User: A tryptophan sits in a loop at the binding site of my target, a Mut7-C RNAse domain-containing protein from Campylobacterota. What makes an 80-residue minibinder better against this surface?

Target sequence: MDCRGFVADVHLAKLAKYLRLLGFDTLYFNHIEDNELLHIAKEQKRLILSKDKRLCERDKKRCLLITEKDLEAQIKEVLQRCSNLKCKPFSRCLVDNIPLEPIEKGKILDRLPPKVKRYYTQFWICPTCGRIYWHGSHYEKMKRFIEQVCD

Starting binder: SEAELKQVRYIAEDEAILIVLYLDYENPGKDLTYDVDIGIEKEGDDYYIYLTVYVTDENGNQTVYKYKFEPFEDPKLISQ

A model of the two together, with the target as the first chain:
Amino acid sequence: MDCRGFVADVHLAKLAKYLRLLGFDTLYFNHIEDNELLHIAKEQKRLILSKDKRLCERDKKRCLLITEKDLEAQIKEVLQRCSNLKCKPFSRCLVDNIPLEPIEKGKILDRLPPKVKRYYTQFWICPTCGRIYWHGSHYEKMKRFIEQVCD
Amino acid sequence: SEAELKQVRYIAEDEAILIVLYLDYENPGKDLTYDVDIGIEKEGDDYYIYLTVYVTDENGNQTVYKYKFEPFEDPKLISQ
């Protein structure tokens, strides 16, 4: 199935954050009514991710029932359903669900703690909230996990 | 500066999310609930982030992980 984006119900906050980490457009709401969730999914062409069997039976075409408990297994359920998706890790703001943009170090010098400024040269920014990102050493740990999930 | 501190707080928040994801990944088959406390201290020009992660299992048992790091480095577990 070809997928464009996701909307996760309240019980899948961790899955939603991780899908954003993998570069997937994923909405998540702390609270939303079922009818509004179905409306957003239809209007924005999003696949609903839910543990609620009754919700998914209302619109099987737009809802993936998440049955696994483990985060890695849940992501594999999503990727199996959406065969067109390619992971783009660290390309999207985890908080705002917005694609990150490269930004020149010179434009953000006043925001960088001194050792970050000393050790890193390549940065990205969320255009909505202004968060600055770079690839630190923990990026390598997450990269290994991502390779297991995305391959 | 105020701009630096704001970015340090963003770093702390983002690292807390990643730690929770990592802990969840390392505990397959468990239904865990997470709560996080963030502390930021400044000494001269250096910032130190302290994260306390409370992990509660289905039986109500809680494990507490404490991390310390500077914004340019990975969190370091300092107690469990």
């Amino acid at each position: 199935m070809d997928c464009r984006g996701f909307v996760a119900d309240v019980h899948l906050a961790k899955l939603a954050k991780y899908l954003r980490l993998l570069g997937f457009d994923t909405l998540y709401f702390n609270h939303i009514e079922d009818n509004e969730l179905l409306h957003i999914a239809k209007e924005q062409k999003r696949l609903i991710l839910s543990k609620d069997k009754r919700l998914c039976e209302r619109d099987k075409k737009r809802c993936l029932l998440i049955t696994e408990k483990d985060l890695e297994a849940q992501i594999k359920e999503v990727l199996q359903r959406c065969s067109n998706l390619k992971c783009k890790p660290f390309s999207r703001c985890l908080v705002d669900n917005i694609p990150l943009e490269p930004i020149e170090k010179g434009k953000i010098l006043d925001r960088l703690p001194p050792k970050v400024k000393r050790y890193y040269t390549q940065f990205w920014i969320c255009p909505t909230c202004g968060r600055i990102y770079w690839h630190g050493s923990h990026y390598e740990k997450m990269k290994r996990f991502i390779e297991q999930v995305c391959d | 500066s105020e701009a630096e501190l704001k970015q340090v707080r963003y770093i702390a928040e983002d690292e807390a999310i990643l730690i929770v994801l990592y802990l969840d990944y390392e505990n397959p088959g468990k239904d865990l609930t997470y709560d996080v406390d963030i502390g930021i201290e400044k000494e001269g020009d250096d910032y130190y982030i302290y994260l306390t992660v409370y992990v509660t299992d289905e039986n109500g048992n809680q494990t507490v992980y404490k991390y310390k790091f500077e914004p340019f480095e990975d969190p370091k577990l300092i107690s469990q």

Advisor: That tryptophan is the target's W134, and the binder's first helix runs across it. All structures and outcomes here come from computation, with nothing measured by experiment. Each variant makes one replacement in the template, meaning the best binder so far, and is compared with it.

User: What does D14Y do in that first helix?

Advisor: It is predicted to strengthen binding. The aspartate forms a salt bridge with the target's R131, whereas the tyrosine rests against the target's L94, Y133 and H138. Covering this hydrophobic and aromatic patch with a ring is probably worth more than the charge pair. Y14 joins the template.

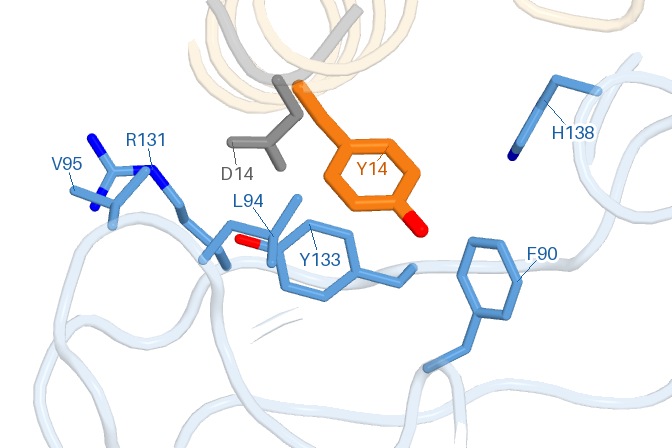
D14Y, with the old side chain in gray, the new one in orange, and target residues including L94, R131, Y133 and H138 in blue. Only one of the repeated predictions is pictured each time, with dashes for its possible hydrogen bonds; the text follows the consensus of the predictions, so the two can differ.

User: And Q7R, earlier in the same helix?

Advisor: This variant ranks far lower. Q7 lies against the target's I132 and hydrogen-bonds to its backbone, an interaction that demands a particular distance and angle. With arginine, the model cannot place the binder reliably. The longer, charged side chain may not fit where the amide does, and Q7 stays.

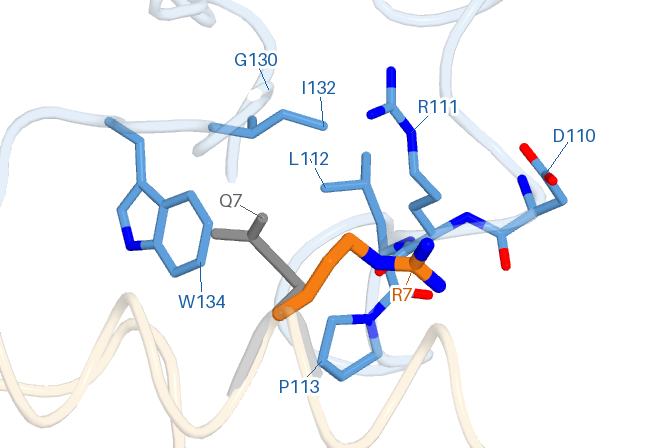
Q7R laid onto the template's pose, near target residues R111, P113, I132 and W134.

User: How does D24Y fare, toward the helix's far end?

Advisor: Predicted binding is reduced, so D24 is kept. The aspartate makes a salt bridge with the target's K14. Tyrosine instead touches the target's D70 and L71 and hydrogen-bonds to the L71 backbone. These new contacts apparently do not repay the loss of the charge pair.

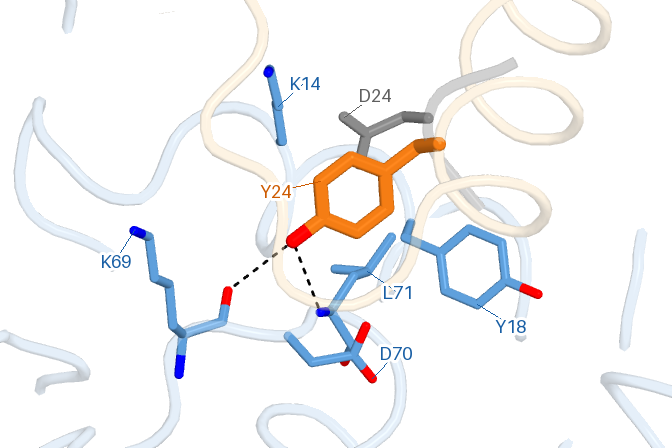
D24Y beside target residues K14, D70 and L71.

User: What about D46S, in the second strand?

Advisor: Predicted binding is essentially unchanged. The aspartate's salt bridge with the target's K115 goes, and serine only grazes that lysine. The bridge may contribute little, as is common when water competes for the charges, although contacts also shift elsewhere. The template keeps D46.

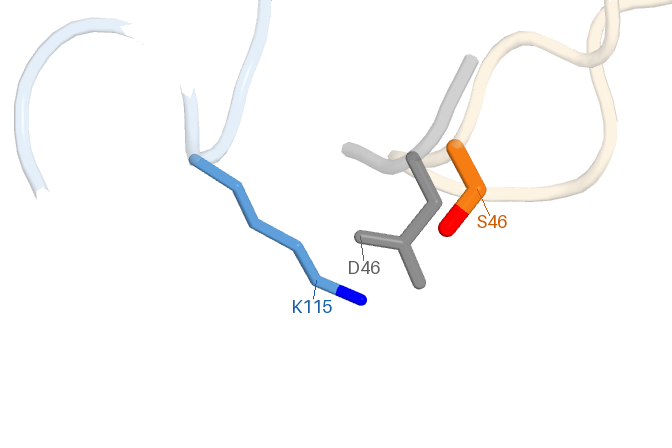
D46S next to the target's K115.

User: What happens with L21R in the binder's first helix?

Advisor: It ranks about level and is not adopted. The leucine rests against the target's Y18. Arginine keeps that contact and reaches the target's K17 and L21, but brings its positive charge close to that of K17. Extra packing and repulsion may roughly cancel.

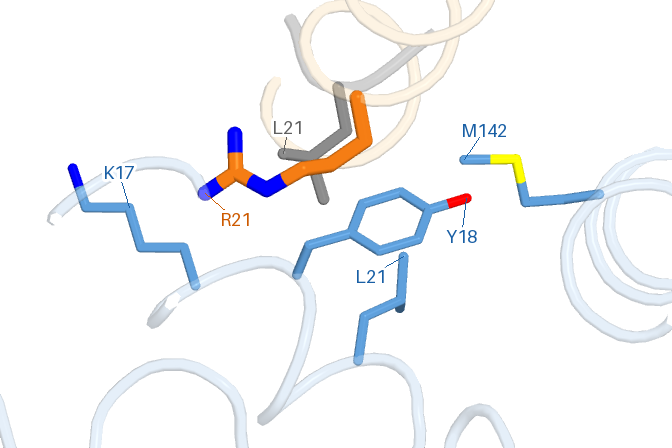
The binder's L21R among target residues K17, Y18, L21 and M142.

User: And Y34E, in the first strand?

Advisor: It comes out ahead in the prediction. In the template, the tyrosine has no consistent partner on the target. Glutamate lies along the target's K14 and forms a salt bridge with it. Together with D24Y, this suggests that K14 favors acidic neighbors. E34 is carried forward.

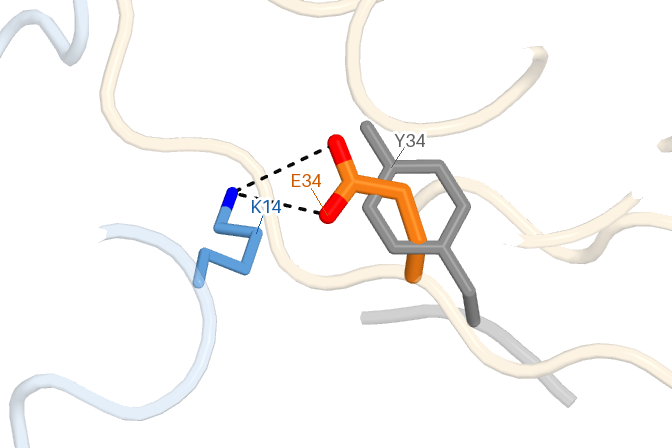
Y34E beside the target's K14.

User: What does the model make of Q7W?

Advisor: The variant is much less likely to bind, by the model. In this template Q7 touches the target's I132 and W134 while bonding to the I132 backbone. Tryptophan yields no dependable arrangement of the complex, so crowding by its bulky rings is only an inference. Glutamine remains.

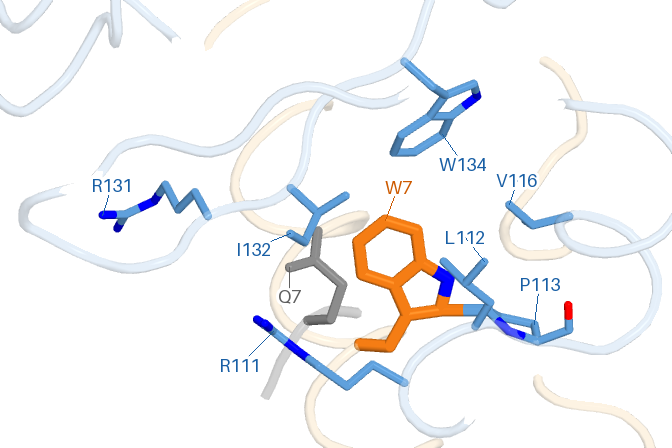
Q7W with target residues including P113, V116, I132 and W134.

User: How about F72H, in the loop near the binder's C-terminus?

Advisor: It ranks higher, and H72 enters the template. Both rings sit against the target's K115, V116 and Y119, and both residues hydrogen-bond through their backbone to the target's Y120. These contacts do not explain the gain. Elsewhere, the binder's V20 now meets the target's K14 and the binder's E58 pairs with the target's K69, perhaps reflecting a small shift in the fit.

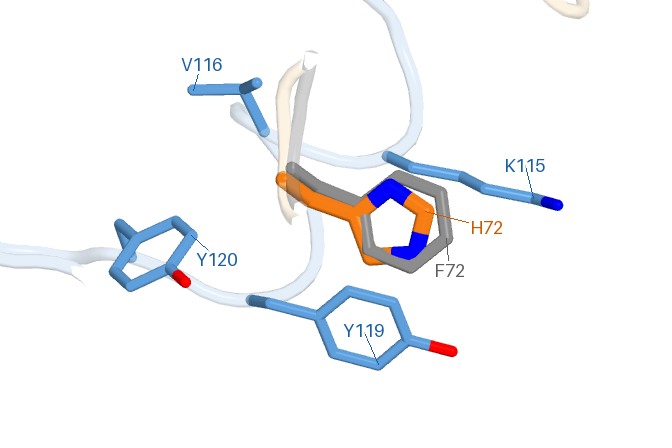
F72H among target residues K115, V116, Y119 and Y120.

User: What follows from I17F, midway along the first helix?

Advisor: Predicted binding is improved. Isoleucine touches the target's L94, while phenylalanine keeps that contact and extends to the target's K17 and Y18. The larger ring seems to span the space between a target loop and helix, covering more nonpolar surface. F17 becomes part of the template.

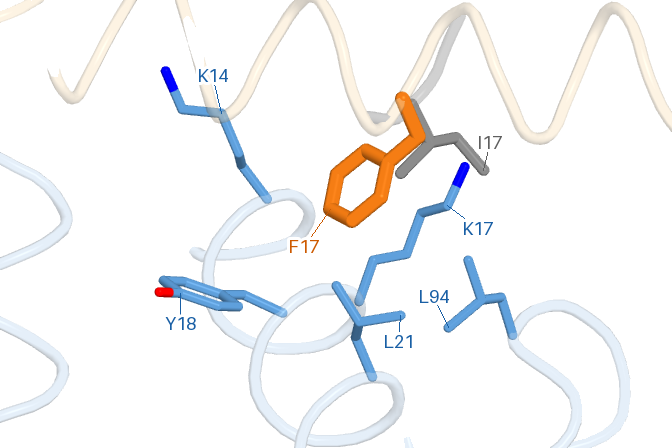
The binder's I17F with target residues including K17, Y18 and L94.

User: And D46L?

Advisor: It comes out about even in the prediction, so D46 stays. Leucine trades the salt bridge with the target's K115 for nonpolar contact with the same lysine. Since aspartate, serine and leucine fare alike, this position appears tolerant.

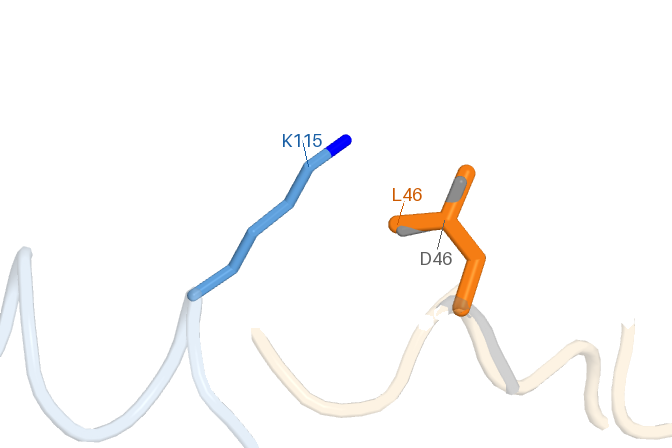
D46L alongside the target's K115.

User: What does L21E do to the binder?

Advisor: It is predicted to weaken binding greatly, and the leucine is retained. Glutamate still touches the target's Y18, but the binder's F17 loses its contact with that ring, among other shifts. A likely cause is the cost of putting a carboxylate in nonpolar surroundings. Arginine may be tolerated here because its longer chain can pack while holding the charge farther out.

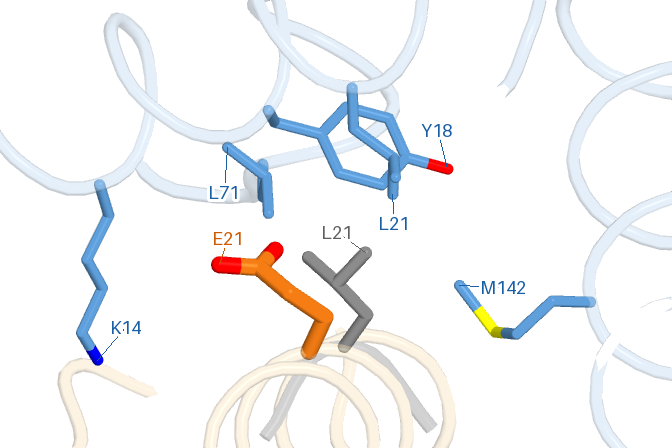
The binder's L21E near target residues Y18, L21, L71 and M142.

User: How does Q7F compare with the template?

Advisor: It comes out far behind in the prediction. Phenylalanine touches the target's L112, P113 and V116 as well as I132 and W134, but cannot make glutamine's hydrogen bond to the I132 backbone. The binder's V8 and P71 also lose contact with the target's P113. Taken with arginine and tryptophan, this suggests that the site needs glutamine's size and bonding geometry. Q7 stays.

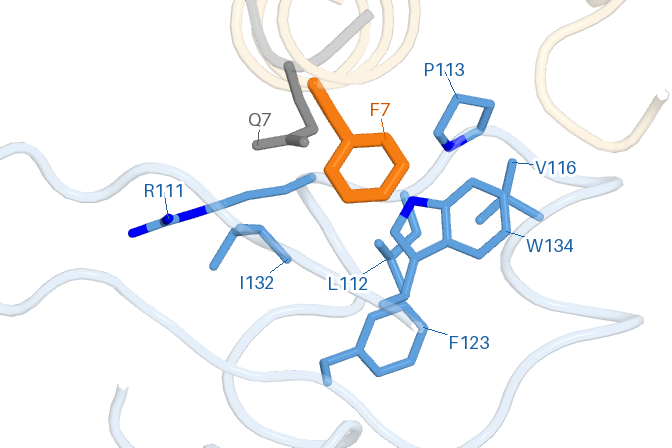
Q7F amid target residues L112, P113, V116, I132 and W134.

User: What about Y25P, late in the first helix?

Advisor: Predicted binding is sharply reduced, so Y25 remains. The tyrosine leans on the target's F145, which proline hardly reaches. The binder's neighboring D24 also loses its salt bridge with the target's K14 and its contact with the target's L71. Proline lacks the backbone NH that helices rely on, so it may distort this turn as well as removing an aromatic contact.

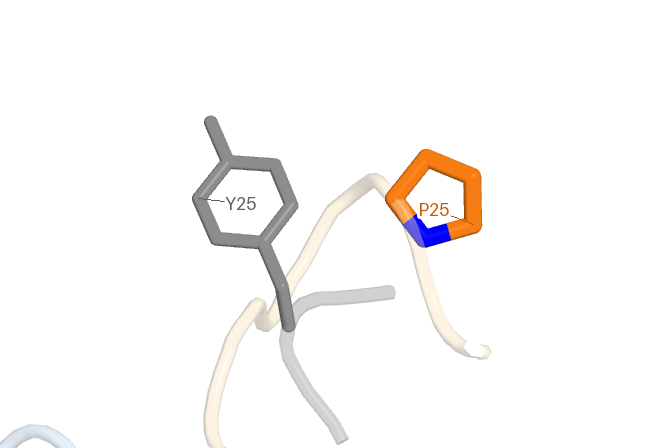
Y25P, with the old binder laid onto the new pose and no target residue near enough to draw.

User: And E34D?

Advisor: The ranking hardly moves. Aspartate is shorter than glutamate but still forms the salt bridge with the target's K14, so charge seems to matter more than length here. The template keeps E34.

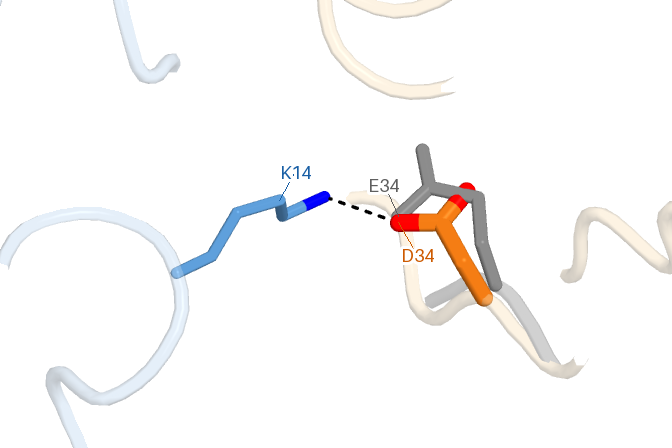
E34D next to the target's K14.

User: What is the effect of E4Q, near the start of the first helix?

Advisor: Predicted binding stays about the same. Glutamine preserves glutamate's contacts with the target's L112 and P113, reaches the target's R111 and adds a hydrogen bond to the L112 backbone. That bond may simply replace one with water. The replacement is not carried forward.

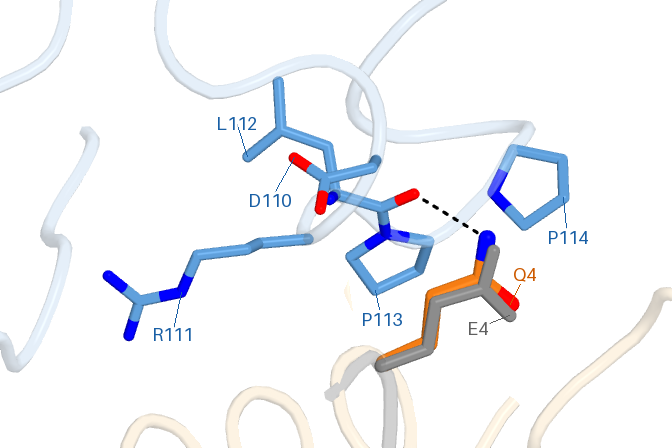
E4Q beside target residues R111, L112 and P113.

User: How does the loop replacement E70N fare?

Advisor: It is about as likely to bind, by the model, and E70 stays. Glutamate forms a salt bridge with the target's K115, while asparagine finds no lasting contact. As at binder position 46, an individual charge pair with this lysine looks dispensable.

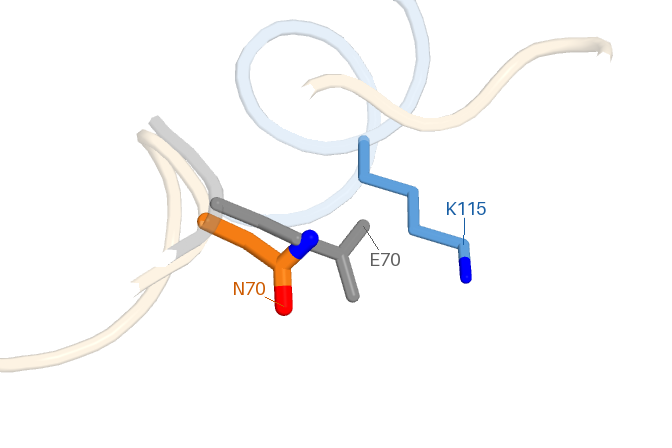
E70N with the target's K115.

User: And G29D, in the loop after the first helix?

Advisor: This variant ranks lower. The glycine's backbone hydrogen-bonds to the target's K69, whereas aspartate holds no stable contact, and the binder's D31 loses touch with K69 too. Glycine may permit a loop shape that aspartate disfavors, or the target's nearby D70 may repel the new charge. G29 is kept.

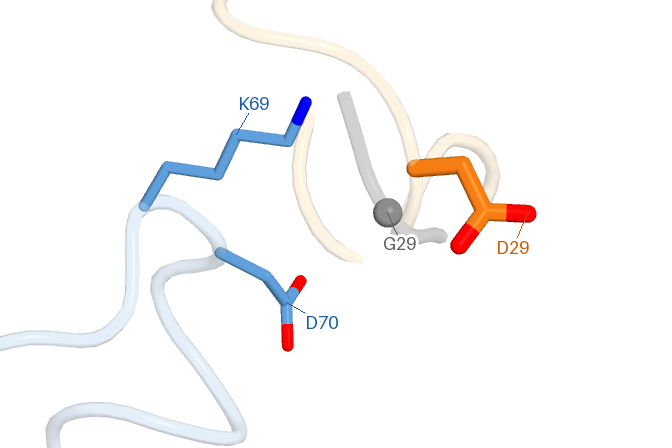
G29D near target residues K69 and D70.

User: What does V8T change in the first helix?

Advisor: It ranks roughly level with the template, which keeps V8. Valine sits against the target's P113, and the similarly shaped but more polar threonine only brushes it. Either that contact is minor or gains elsewhere offset it, such as a hydrogen bond from the binder's Y25 to the target's Q148.

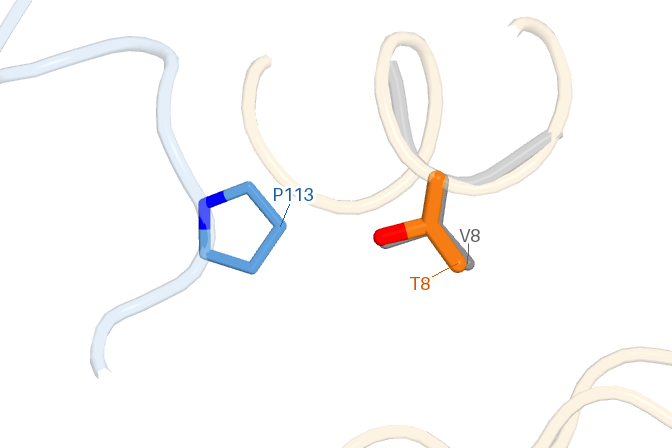
V8T beside the target's P113.

User: And E15K, in the same helix?

Advisor: Predicted binding is practically unchanged. Glutamate hydrogen-bonds to the target's H138, while lysine makes only glancing contact with the target's W134. Tolerance of a charge reversal suggests that this bond carries little weight. E15 remains.

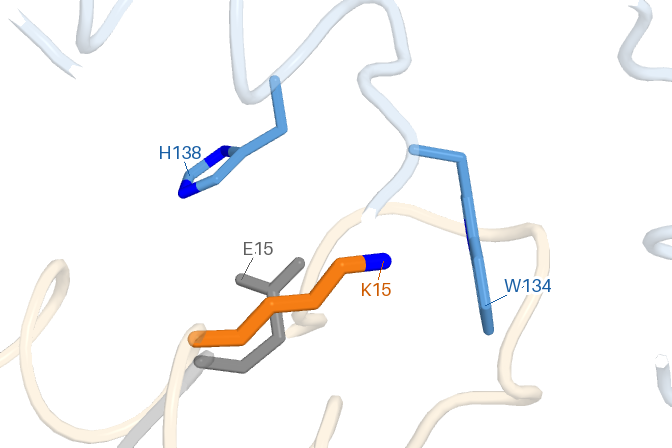
E15K with target residues W134 and H138.

User: Which design is best overall?

Advisor: It is the template carrying D14Y, I17F, Y34E and F72H. It ranks far higher than the starting binder, and its interface is predicted with confidence.

Its sequence is: SEAELKQVRYIAEYEAFLIVLYLDYENPGKDLTEDVDIGIEKEGDDYYIYLTVYVTDENGNQTVYKYKFEPHEDPKLISQ

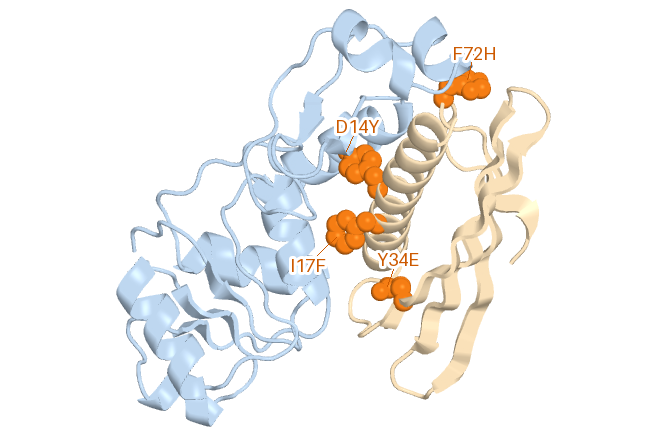
The whole final complex, with the target in pale blue, the binder in pale orange and the side chains from D14Y, I17F, Y34E and F72H as orange spheres.

User: So what does this target want from a binder?

Advisor: The predictions favor a helix with glutamine at position 7, bonded to the backbone of the target's I132 beside W134. Farther along, they favor aromatic rings: tyrosine at 14 against the target's F90, L94 and Y133, phenylalanine at 17 spanning the target's K17, Y18 and L94, and tyrosine at 25 on the target's F145. Binder position 21 appears to need a good stretch of hydrocarbon against the target's Y18, which leucine supplies.

They also favor acidic side chains at binder positions 24 and 34 to pair with the target's K14, glycine at 29 near the target's K69, and histidine over phenylalanine at 72, though the reason for that preference is unclear. Binder positions 4, 8, 15, 46 and 70 tolerate the individual replacements tried, so a salt bridge to the target's K115 seems to matter less than one to its K14.

The changes to avoid, by the model, are larger side chains at binder position 7, glutamate at 21, tyrosine in place of the acid at 24, proline at 25 and aspartate at 29. Added bulk is predicted to help where it covers the target's nonpolar patch around L94, and to hurt where it displaces a well-placed polar interaction.